Fitting a nanobody to a charged helical face of a sigma-70 region 4 protein

At this site, greasy side chains lay among glutamates and lysines, so a binder had to cover nonpolar surface without leaving the neighbouring charges cut off from water and unpaired. The target was an RNA polymerase sigma-70 region 4 domain-containing protein from Campylobacterales, possibly a single domain of it, and the binder was a 126-residue nanobody. All structures and outcomes described here were computed predictions, and none was measured in an experiment.

Target sequence: MNYRKEVRSLIEKLVGDLKEEEALIEALKRKLTKKEFKVFVAQGNGLSKEDIAKEVRIELDRVEEVLKALKKKINQEKIKKELCE

Starting nanobody: QVQLVESGGGLVQAGDSLRLSCAASGRTSTILNVAWFRQAPGKEREFVAAIILFLDTTYYADSVRGRFTISKDNAKNTVNLRMNSLKSEDTAIYYCAATYSVNLRSYDEPENYKYWGQGTQVTVSS

Modelled complex:
């Protein structure tokens, strides 16, 4: 899994450079809820929404809600600042 | 950086049990995948078991499935390998390995692990 690539795919407008992988992971763990981070990692590993629901132990219809919430959060300017150099 | 130190190795007889521990120190909050590998003299390093820490998902090599159990101890910040029904072919140096990159499809490849311990010897006599 490439965390920089997955974050870049979720950001609508990025000005500047994302942190290096380890620092980026730490920032994501600080800013996302535990559930959001689990779903983000499962999706970045190519799991289907059905498999994400099973692995994270949430309802299938909740997976899309969590994906929307984490995308919205990552696109906040204060959060993007924490994810960048 | 992350440092890994294995402990719990030793000399045991076939049929015995042994518990290995992998203690992590340093910047450990980024570690998401931990595995055990082993290497017998003159052989290539082989996968034993892995755990995806935040999912509690575990994987085992076929040769150890049902005999070995990988688990985490969050209080002690350790990953343990409980080895039951030991056989002479389990004789090897056992290495703990860790990475921040989660690999659900390639958890058994040594090149996917960034941090390695020094290893602990396990010797199983007849």

Residues are numbered sequentially along each chain, not by an antibody scheme. In the starting model, the nanobody's CDR1 loop met target Glu22, Glu26, Lys29 and Phe37, while CDR2 reached Lys38, Val41 and Glu55. CDR3 spanned the target's amino terminus, the helix bearing Glu21, Glu22 and Ile25, and the patch at Val41, Asn45 and Leu47. Each step mutated the baseline, the best nanobody so far, and was judged against it.

The first step put tyrosine in place of Leu32 in CDR1 and serine in place of Phe54 in CDR2. The leucine had rested against target Phe37, and the phenylalanine against Lys38 and Val41. The variant ranked lower and was dropped. It could not be placed reliably on the target. Crowding at position 32 or lost nonpolar surface at position 54 might have been responsible, but this step could not separate them.

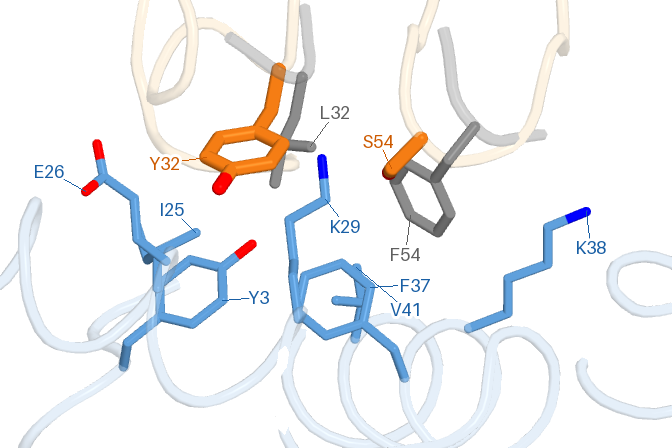
Tyrosine in place of Leu32 and serine in place of Phe54 near target Phe37, Lys38 and Val41, with old side chains gray, new ones orange and target residues blue. Only one of the repeated predictions is pictured each time, with dashes for its possible hydrogen bonds; only those that persist from model to model count as bonds in the text.

Next came phenylalanine in place of Arg105, a CDR3 residue that only grazed target Gly46. The result was expected to be a weaker binder and was not kept. Its position on the target was uncertain, and so faint an original contact explained little. Exchanging a charged, water-loving side chain for an aromatic ring may have disturbed the loop.

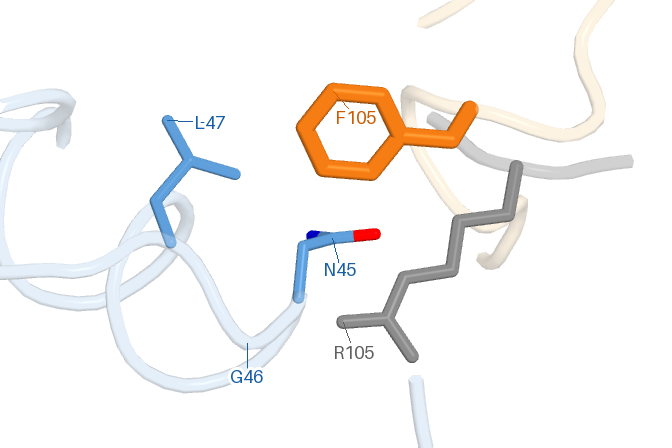
Phenylalanine in place of Arg105, beside target Asn45, Gly46 and Leu47.

Threonine was then tried in place of Leu104 in CDR3, which lay against target Asn45 and Leu47 and shared a backbone hydrogen bond with Asn45. This mutation ranked lower, leaving the baseline unchanged. No dependable bound arrangement emerged. Threonine is shorter and more polar than leucine, and probably covered target Leu47 less well.

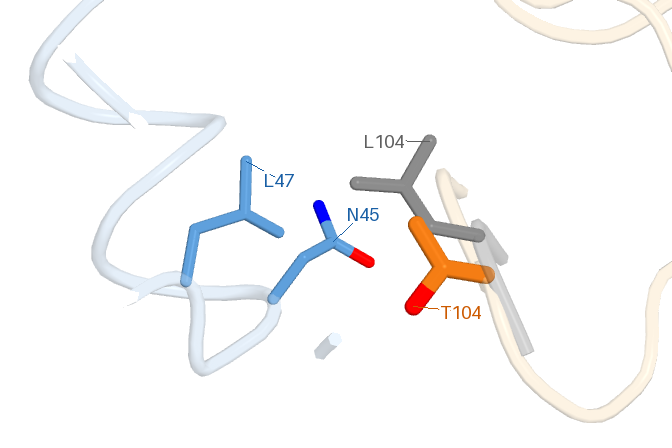
Threonine in place of Leu104, with target Asn45 and Leu47.

The fourth step placed asparagine where Tyr115 of CDR3 had hydrogen-bonded to target Glu22. Weaker binding was predicted, so the tyrosine stayed. The modelled complex was too uncertain to read. Asparagine can also donate a hydrogen bond, but it lacks the reach of tyrosine and a ring that may have supported the loop.

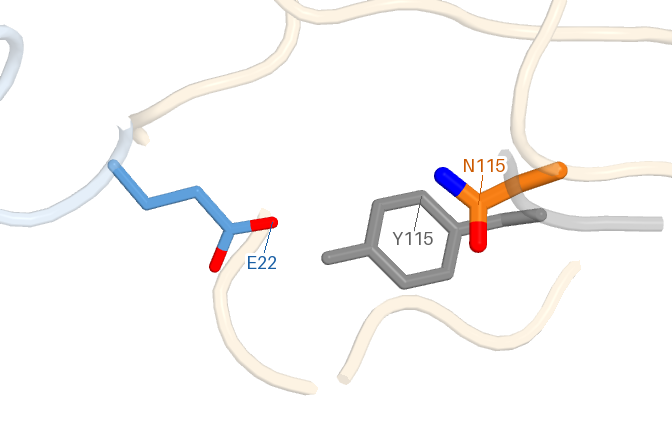
Asparagine in place of Tyr115, with target Glu22.

In CDR1, tyrosine went in place of Thr30, which had touched target Glu22 and Glu26. The variant ranked higher and became the baseline. Tyr30 kept those contacts and also reached target Ile25, while the binder's Leu32 gained a contact with target Tyr3. The ring probably helped by lying across the nonpolar stems of the glutamates and the isoleucine beside them, a span too wide for threonine.

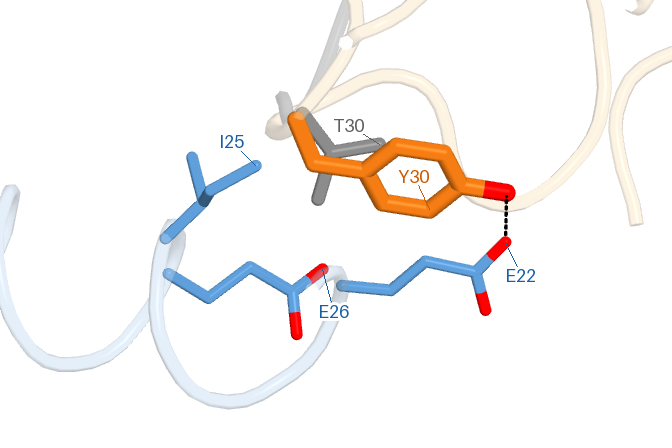
Tyrosine in place of Thr30, with target Glu22, Ile25 and Glu26.

Proline in place of Leu55 followed, at a CDR2 position that leaned on target Lys38 and Glu55. This design ranked far lower and was discarded. It had no well-defined placement on the target. Proline removes the backbone amide hydrogen and restricts backbone rotation, which may have been incompatible with the shape of this loop.

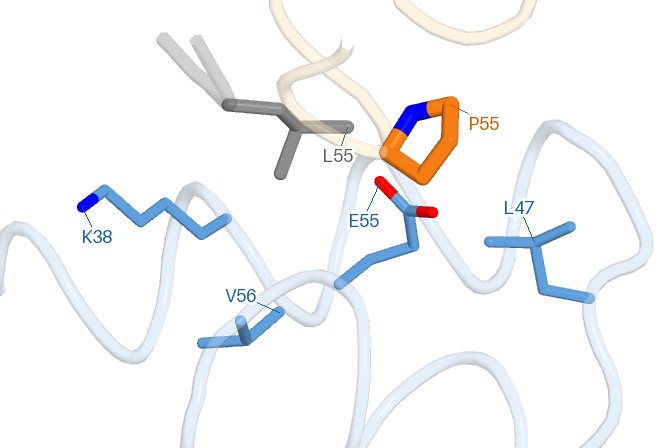
Proline in place of Leu55, with the variant laid onto the earlier design's pose near target Lys38, Leu47, Glu55 and Val56.

The seventh step combined leucine in place of Asn33 in CDR1 with asparagine in place of Ser101 in CDR3. Asn33 had no persistent contact with the target, whereas Ser101 hydrogen-bonded to the backbone of target Met1. The pair was expected to make a stronger binder, and both mutations were carried forward. Asn101 kept the same hydrogen bond and Leu33 found no regular partner, so the contacts did not explain the gain. Better internal support for the loops was possible, but neither mutation could be credited alone.

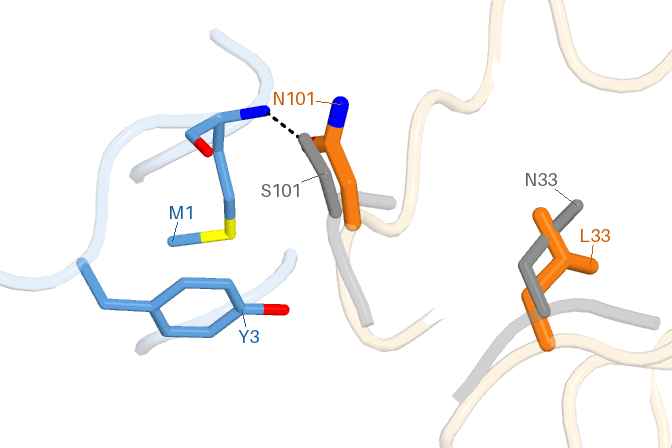
Asparagine in place of Ser101 and leucine in place of Asn33, with target Met1 and Tyr3.

Leucine was next put in place of Phe54, whose ring now contacted target Phe37, Lys38 and Val41. The ranking was about the same, and the baseline kept its phenylalanine. Leu54 stayed against Phe37 and Lys38 but no longer reached Val41, suggesting that neither the aromatic ring nor that contact was essential.

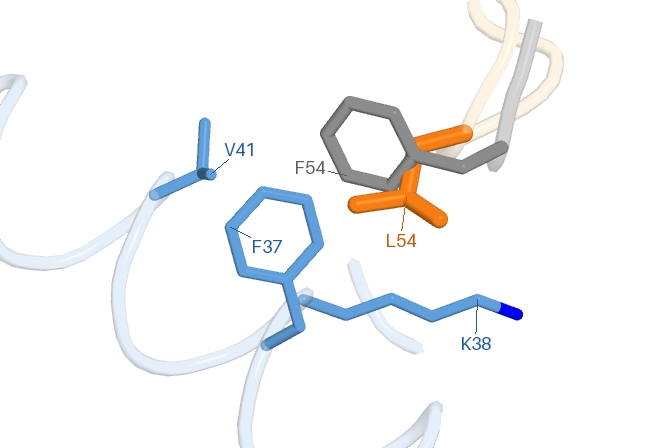
Leucine in place of Phe54, with target Phe37, Lys38 and Val41.

The ninth step restored threonine in place of Tyr30, which lay across target Glu22, Ile25 and Glu26. The reversion ranked lower, and tyrosine was retained. Thr30 touched both glutamates and hydrogen-bonded to Glu22, as did the binder's Tyr115. However, position 30 lost Ile25, and the binder's Ser29 no longer nestled against Glu26. Broad coverage of this helix appeared to be worth more than the added hydrogen bonds, which must compete with water.

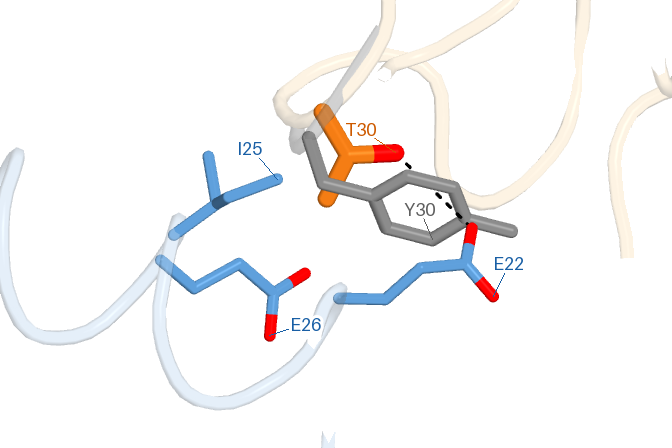
Threonine in place of Tyr30, with target Glu22, Ile25 and Glu26.

Isoleucine then went in place of Leu32, which by now sat among target Tyr3, Ile25, Lys29 and Phe37. The prediction was for a weaker binder, and the mutation was set aside. Ile32 kept all those neighbours except Tyr3. Elsewhere, the binder's Phe54 lost target Val41 and its Tyr59 gained a hydrogen bond to target Glu55. Since leucine and isoleucine are the same size, shape was the likely cause, with a branch next to the backbone fitting less well here.

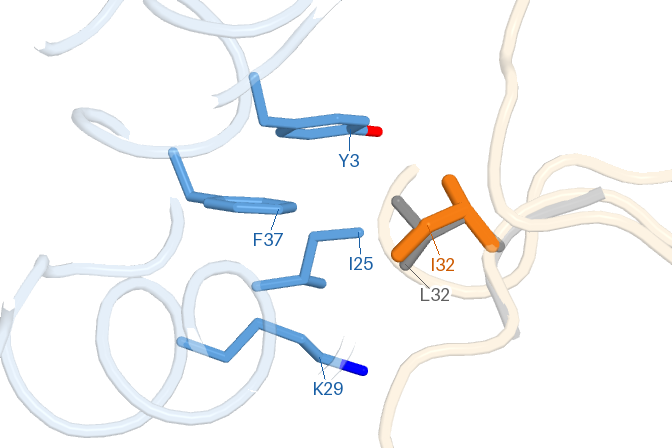
Isoleucine in place of Leu32, among target Tyr3, Ile25, Lys29 and Phe37.

Phenylalanine in place of Leu32 started from the same contacts with target Tyr3, Ile25, Lys29 and Phe37. It ranked far lower, and leucine remained. The ring met Ile25, Lys29 and Phe37 but missed Tyr3. The binder's Ser29 also lost its close fit to target Glu26, although its Tyr115 gained a hydrogen bond to Glu22. A larger, rigid side chain may have shifted CDR1 on the helix.

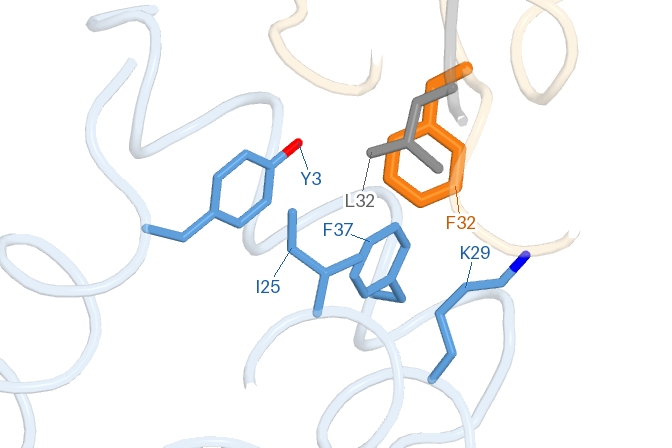
Phenylalanine in place of Leu32, among target Tyr3, Ile25, Lys29 and Phe37.

The twelfth step put isoleucine in place of Phe54, the CDR2 residue touching target Phe37, Lys38 and Val41. This variant was expected to be a stronger binder and took over as the baseline. Ile54 contacted Phe37 and Lys38, just as leucine had without any gain, so its partners alone did not account for the result. Its branch near the backbone may have steadied the loop or made a closer fit.

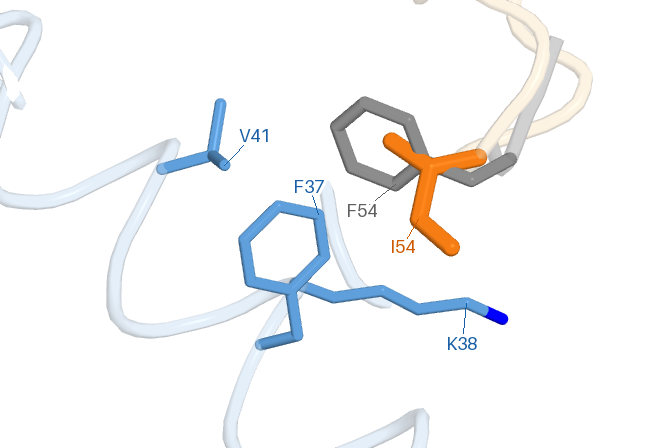
Isoleucine in place of Phe54, with target Phe37, Lys38 and Val41.

On this new baseline, proline was again tried in place of Leu55, which now touched target Lys38 and made a backbone hydrogen bond with Arg57. A much weaker binder was predicted, and the mutation was rejected. Pro55 still met Lys38, but the bond to Arg57 disappeared, as did the one from the binder's Thr57 to target Glu55. The neighbouring Ile54 picked up target Lys29. These shifts suggested that proline had reshaped CDR2 at the expense of its polar contacts.

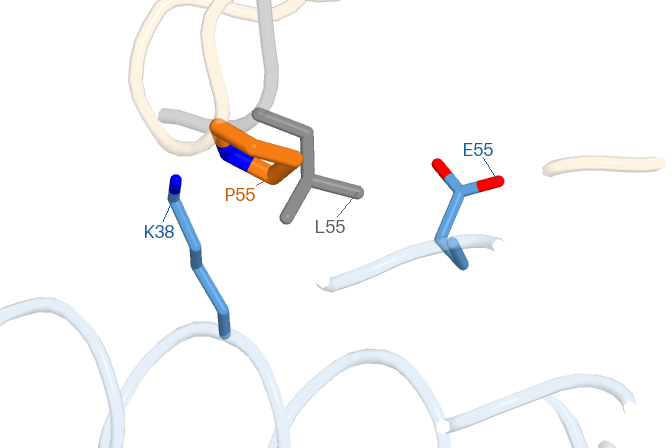
Proline in place of Leu55, with target Lys38 and Glu55.

In CDR3, asparagine went in place of Val102, which sat against target Val41 and shared a backbone hydrogen bond with Asn45. The design ranked far below the baseline and went no further. No trustworthy pose was found. The likely cost was putting a polar amide against a nonpolar side chain that offered it no hydrogen bond.

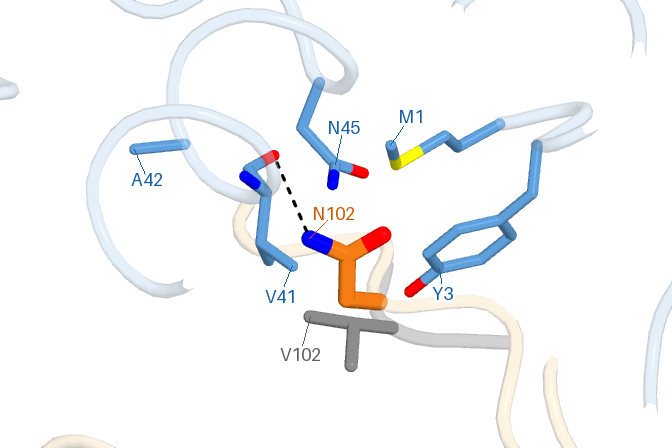
Asparagine in place of Val102, near target Met1, Tyr3, Val41 and Asn45.

The fifteenth step tested tyrosine in place of Leu32 on its own, with the leucine touching target Tyr3, Ile25 and Phe37. It was expected to be a far weaker binder and was abandoned. The complex was too uncertain to assign new contacts. Together with the phenylalanine result, this suggested that the space suited an aromatic ring poorly, with or without a hydroxyl.

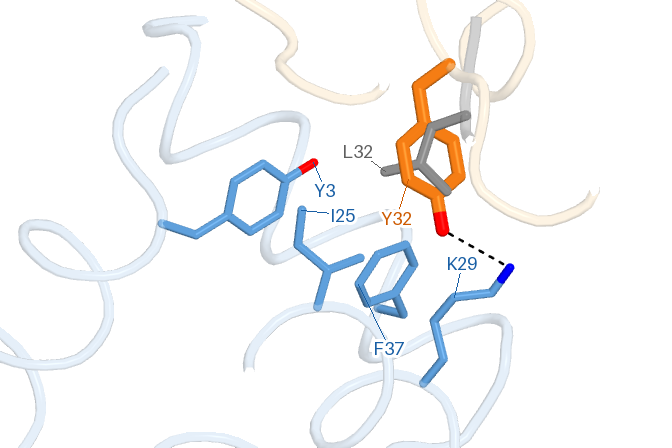
Tyrosine in place of Leu32, among target Tyr3, Ile25, Lys29 and Phe37.

Tryptophan was then put in place of Ile54, which rested on target Phe37 and Lys38. The variant ranked much lower, so isoleucine stayed. Trp54 held on to Phe37 but lost Lys38, and a new hydrogen bond from the binder's Tyr59 to target Glu55 did not compensate. Although this position had accommodated phenylalanine, the fused rings of tryptophan were probably too bulky to settle there.

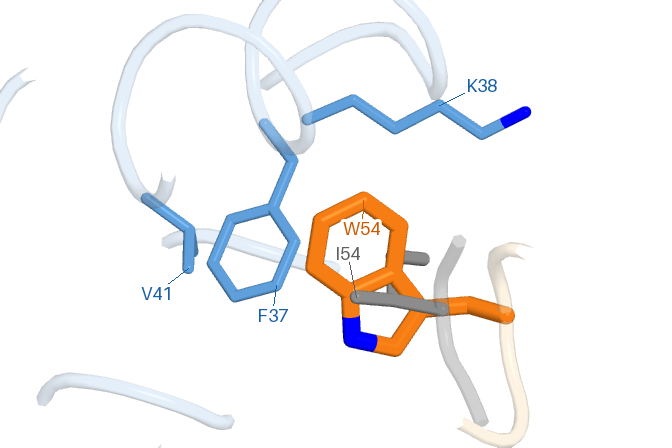
Tryptophan in place of Ile54, with target Phe37, Lys38 and Val41.

The seventeenth step put glycine in place of Thr99, a CDR3 residue with no lasting contact with the target. The design ranked far higher and became the baseline. Gly99 made no consistent contact either, so direct interactions did not explain the change. Glycine allows backbone angles that threonine disfavours, and it may have let the adjoining stretch, from Tyr100 to Leu104, meet the target with less strain.

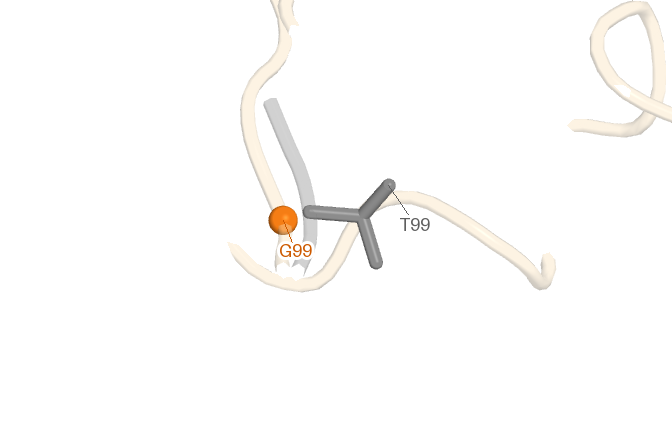
Glycine in place of Thr99, with no target residue near enough to be drawn.

Phenylalanine in place of Tyr30 removed the hydroxyl from the ring lying over target Glu22, Ile25 and Glu26. Predicted binding was essentially unchanged, and the baseline stood. Phe30 kept the same partners. Elsewhere, the binder's Arg27 settled against target Glu26 as its Ser29 eased away, its Tyr100 closed on target Tyr3, and its Tyr115 hydrogen-bonded to target Glu22. The ring, more than the hydroxyl, seemed to be the useful part of position 30.

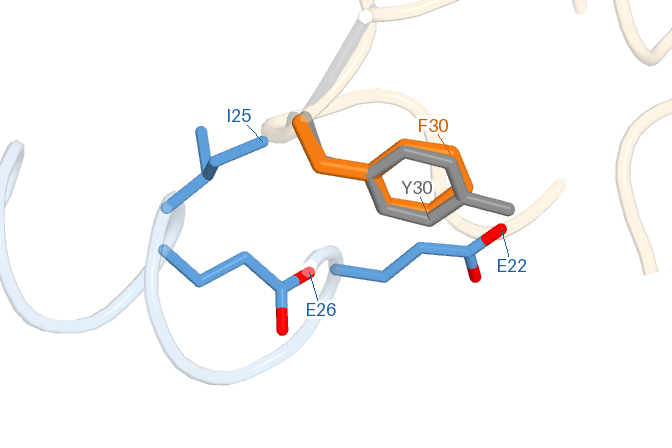
Phenylalanine in place of Tyr30, with target Glu22, Ile25 and Glu26.

The nineteenth step paired aspartate in place of Ser29 in CDR1 with serine in place of Thr57 in CDR2. Ser29 had touched and hydrogen-bonded to target Glu26 and shared a backbone hydrogen bond with Lys29, while Thr57 had touched and hydrogen-bonded to target Glu55. The variant ranked about level with the baseline, and neither mutation was adopted. Asp29 lost only the hydrogen bond to Glu26, and Ser57 kept only its hydrogen bond to Glu55. The binder's Tyr100 gained one to target Glu22. Both mutations may have been tolerated, or their effects may have cancelled.

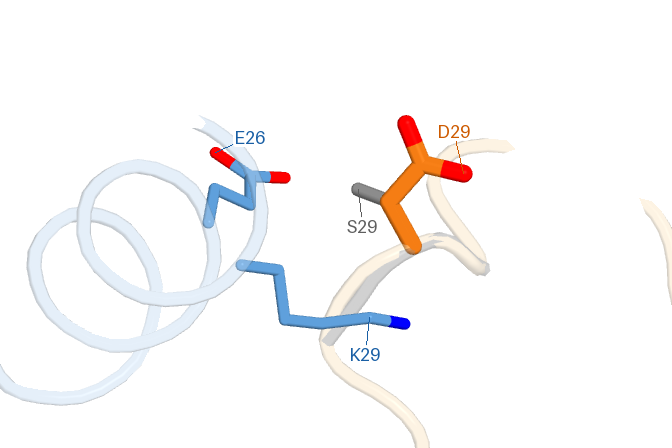
Aspartate in place of Ser29, with target Glu26 and Lys29.

The best design overall was the one made in the seventeenth step. It carried tyrosine in place of Thr30, leucine in place of Asn33, isoleucine in place of Phe54, glycine in place of Thr99 and asparagine in place of Ser101. It ranked far higher than the starting nanobody, and its interface was predicted with confidence.

Final nanobody: QVQLVESGGGLVQAGDSLRLSCAASGRTSYILLVAWFRQAPGKEREFVAAIILILDTTYYADSVRGRFTISKDNAKNTVNLRMNSLKSEDTAIYYCAAGYNVNLRSYDEPENYKYWGQGTQVTVSS

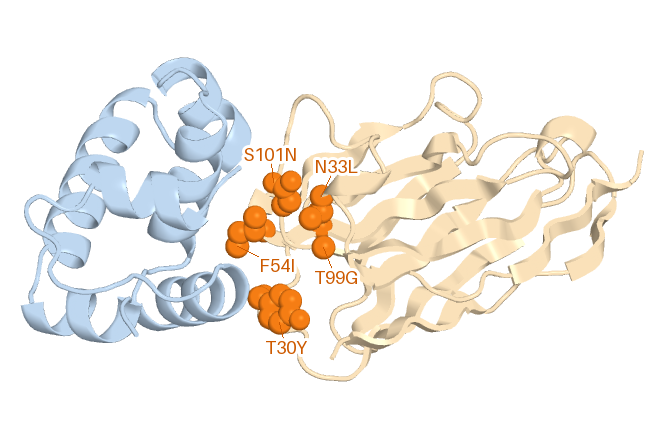
The whole final complex, with the target pale blue, the binder pale orange and the side chains that differ from the start as orange spheres.

For this target, the predictions favoured a closely fitted nonpolar centre with polar partners around it. In CDR1, that meant an aromatic ring at position 30, either tyrosine or phenylalanine, over target Glu22, Ile25 and Glu26, and leucine at position 32 against target Tyr3, Ile25 and Phe37. In CDR2, isoleucine was the best residue tried at position 54, facing target Phe37 and Lys38, with Leu55 beside it making a backbone hydrogen bond with target Arg57. Around the edge, the binder's Arg27 and Lys114 formed salt bridges with target Glu26 and Glu22 respectively, though neither was varied, and its Ser29 and Thr57 hydrogen-bonded to target Glu26 and Glu55.

In CDR3, the predictions favoured glycine at position 99 and the nonpolar Val102 and Leu104 against target Val41 and Leu47. The binder's Tyr100, never mutated, linked target Tyr3 to the helix bearing Ile25, while its Leu33 and Asn101 were supported only as a pair. The mutations most to be avoided were aromatic rings at position 32, tryptophan at 54, proline at 55 and asparagine at 102. Isoleucine at 32, threonine at 30 or 104, phenylalanine at 105 and asparagine at 115 were also predicted to weaken binding.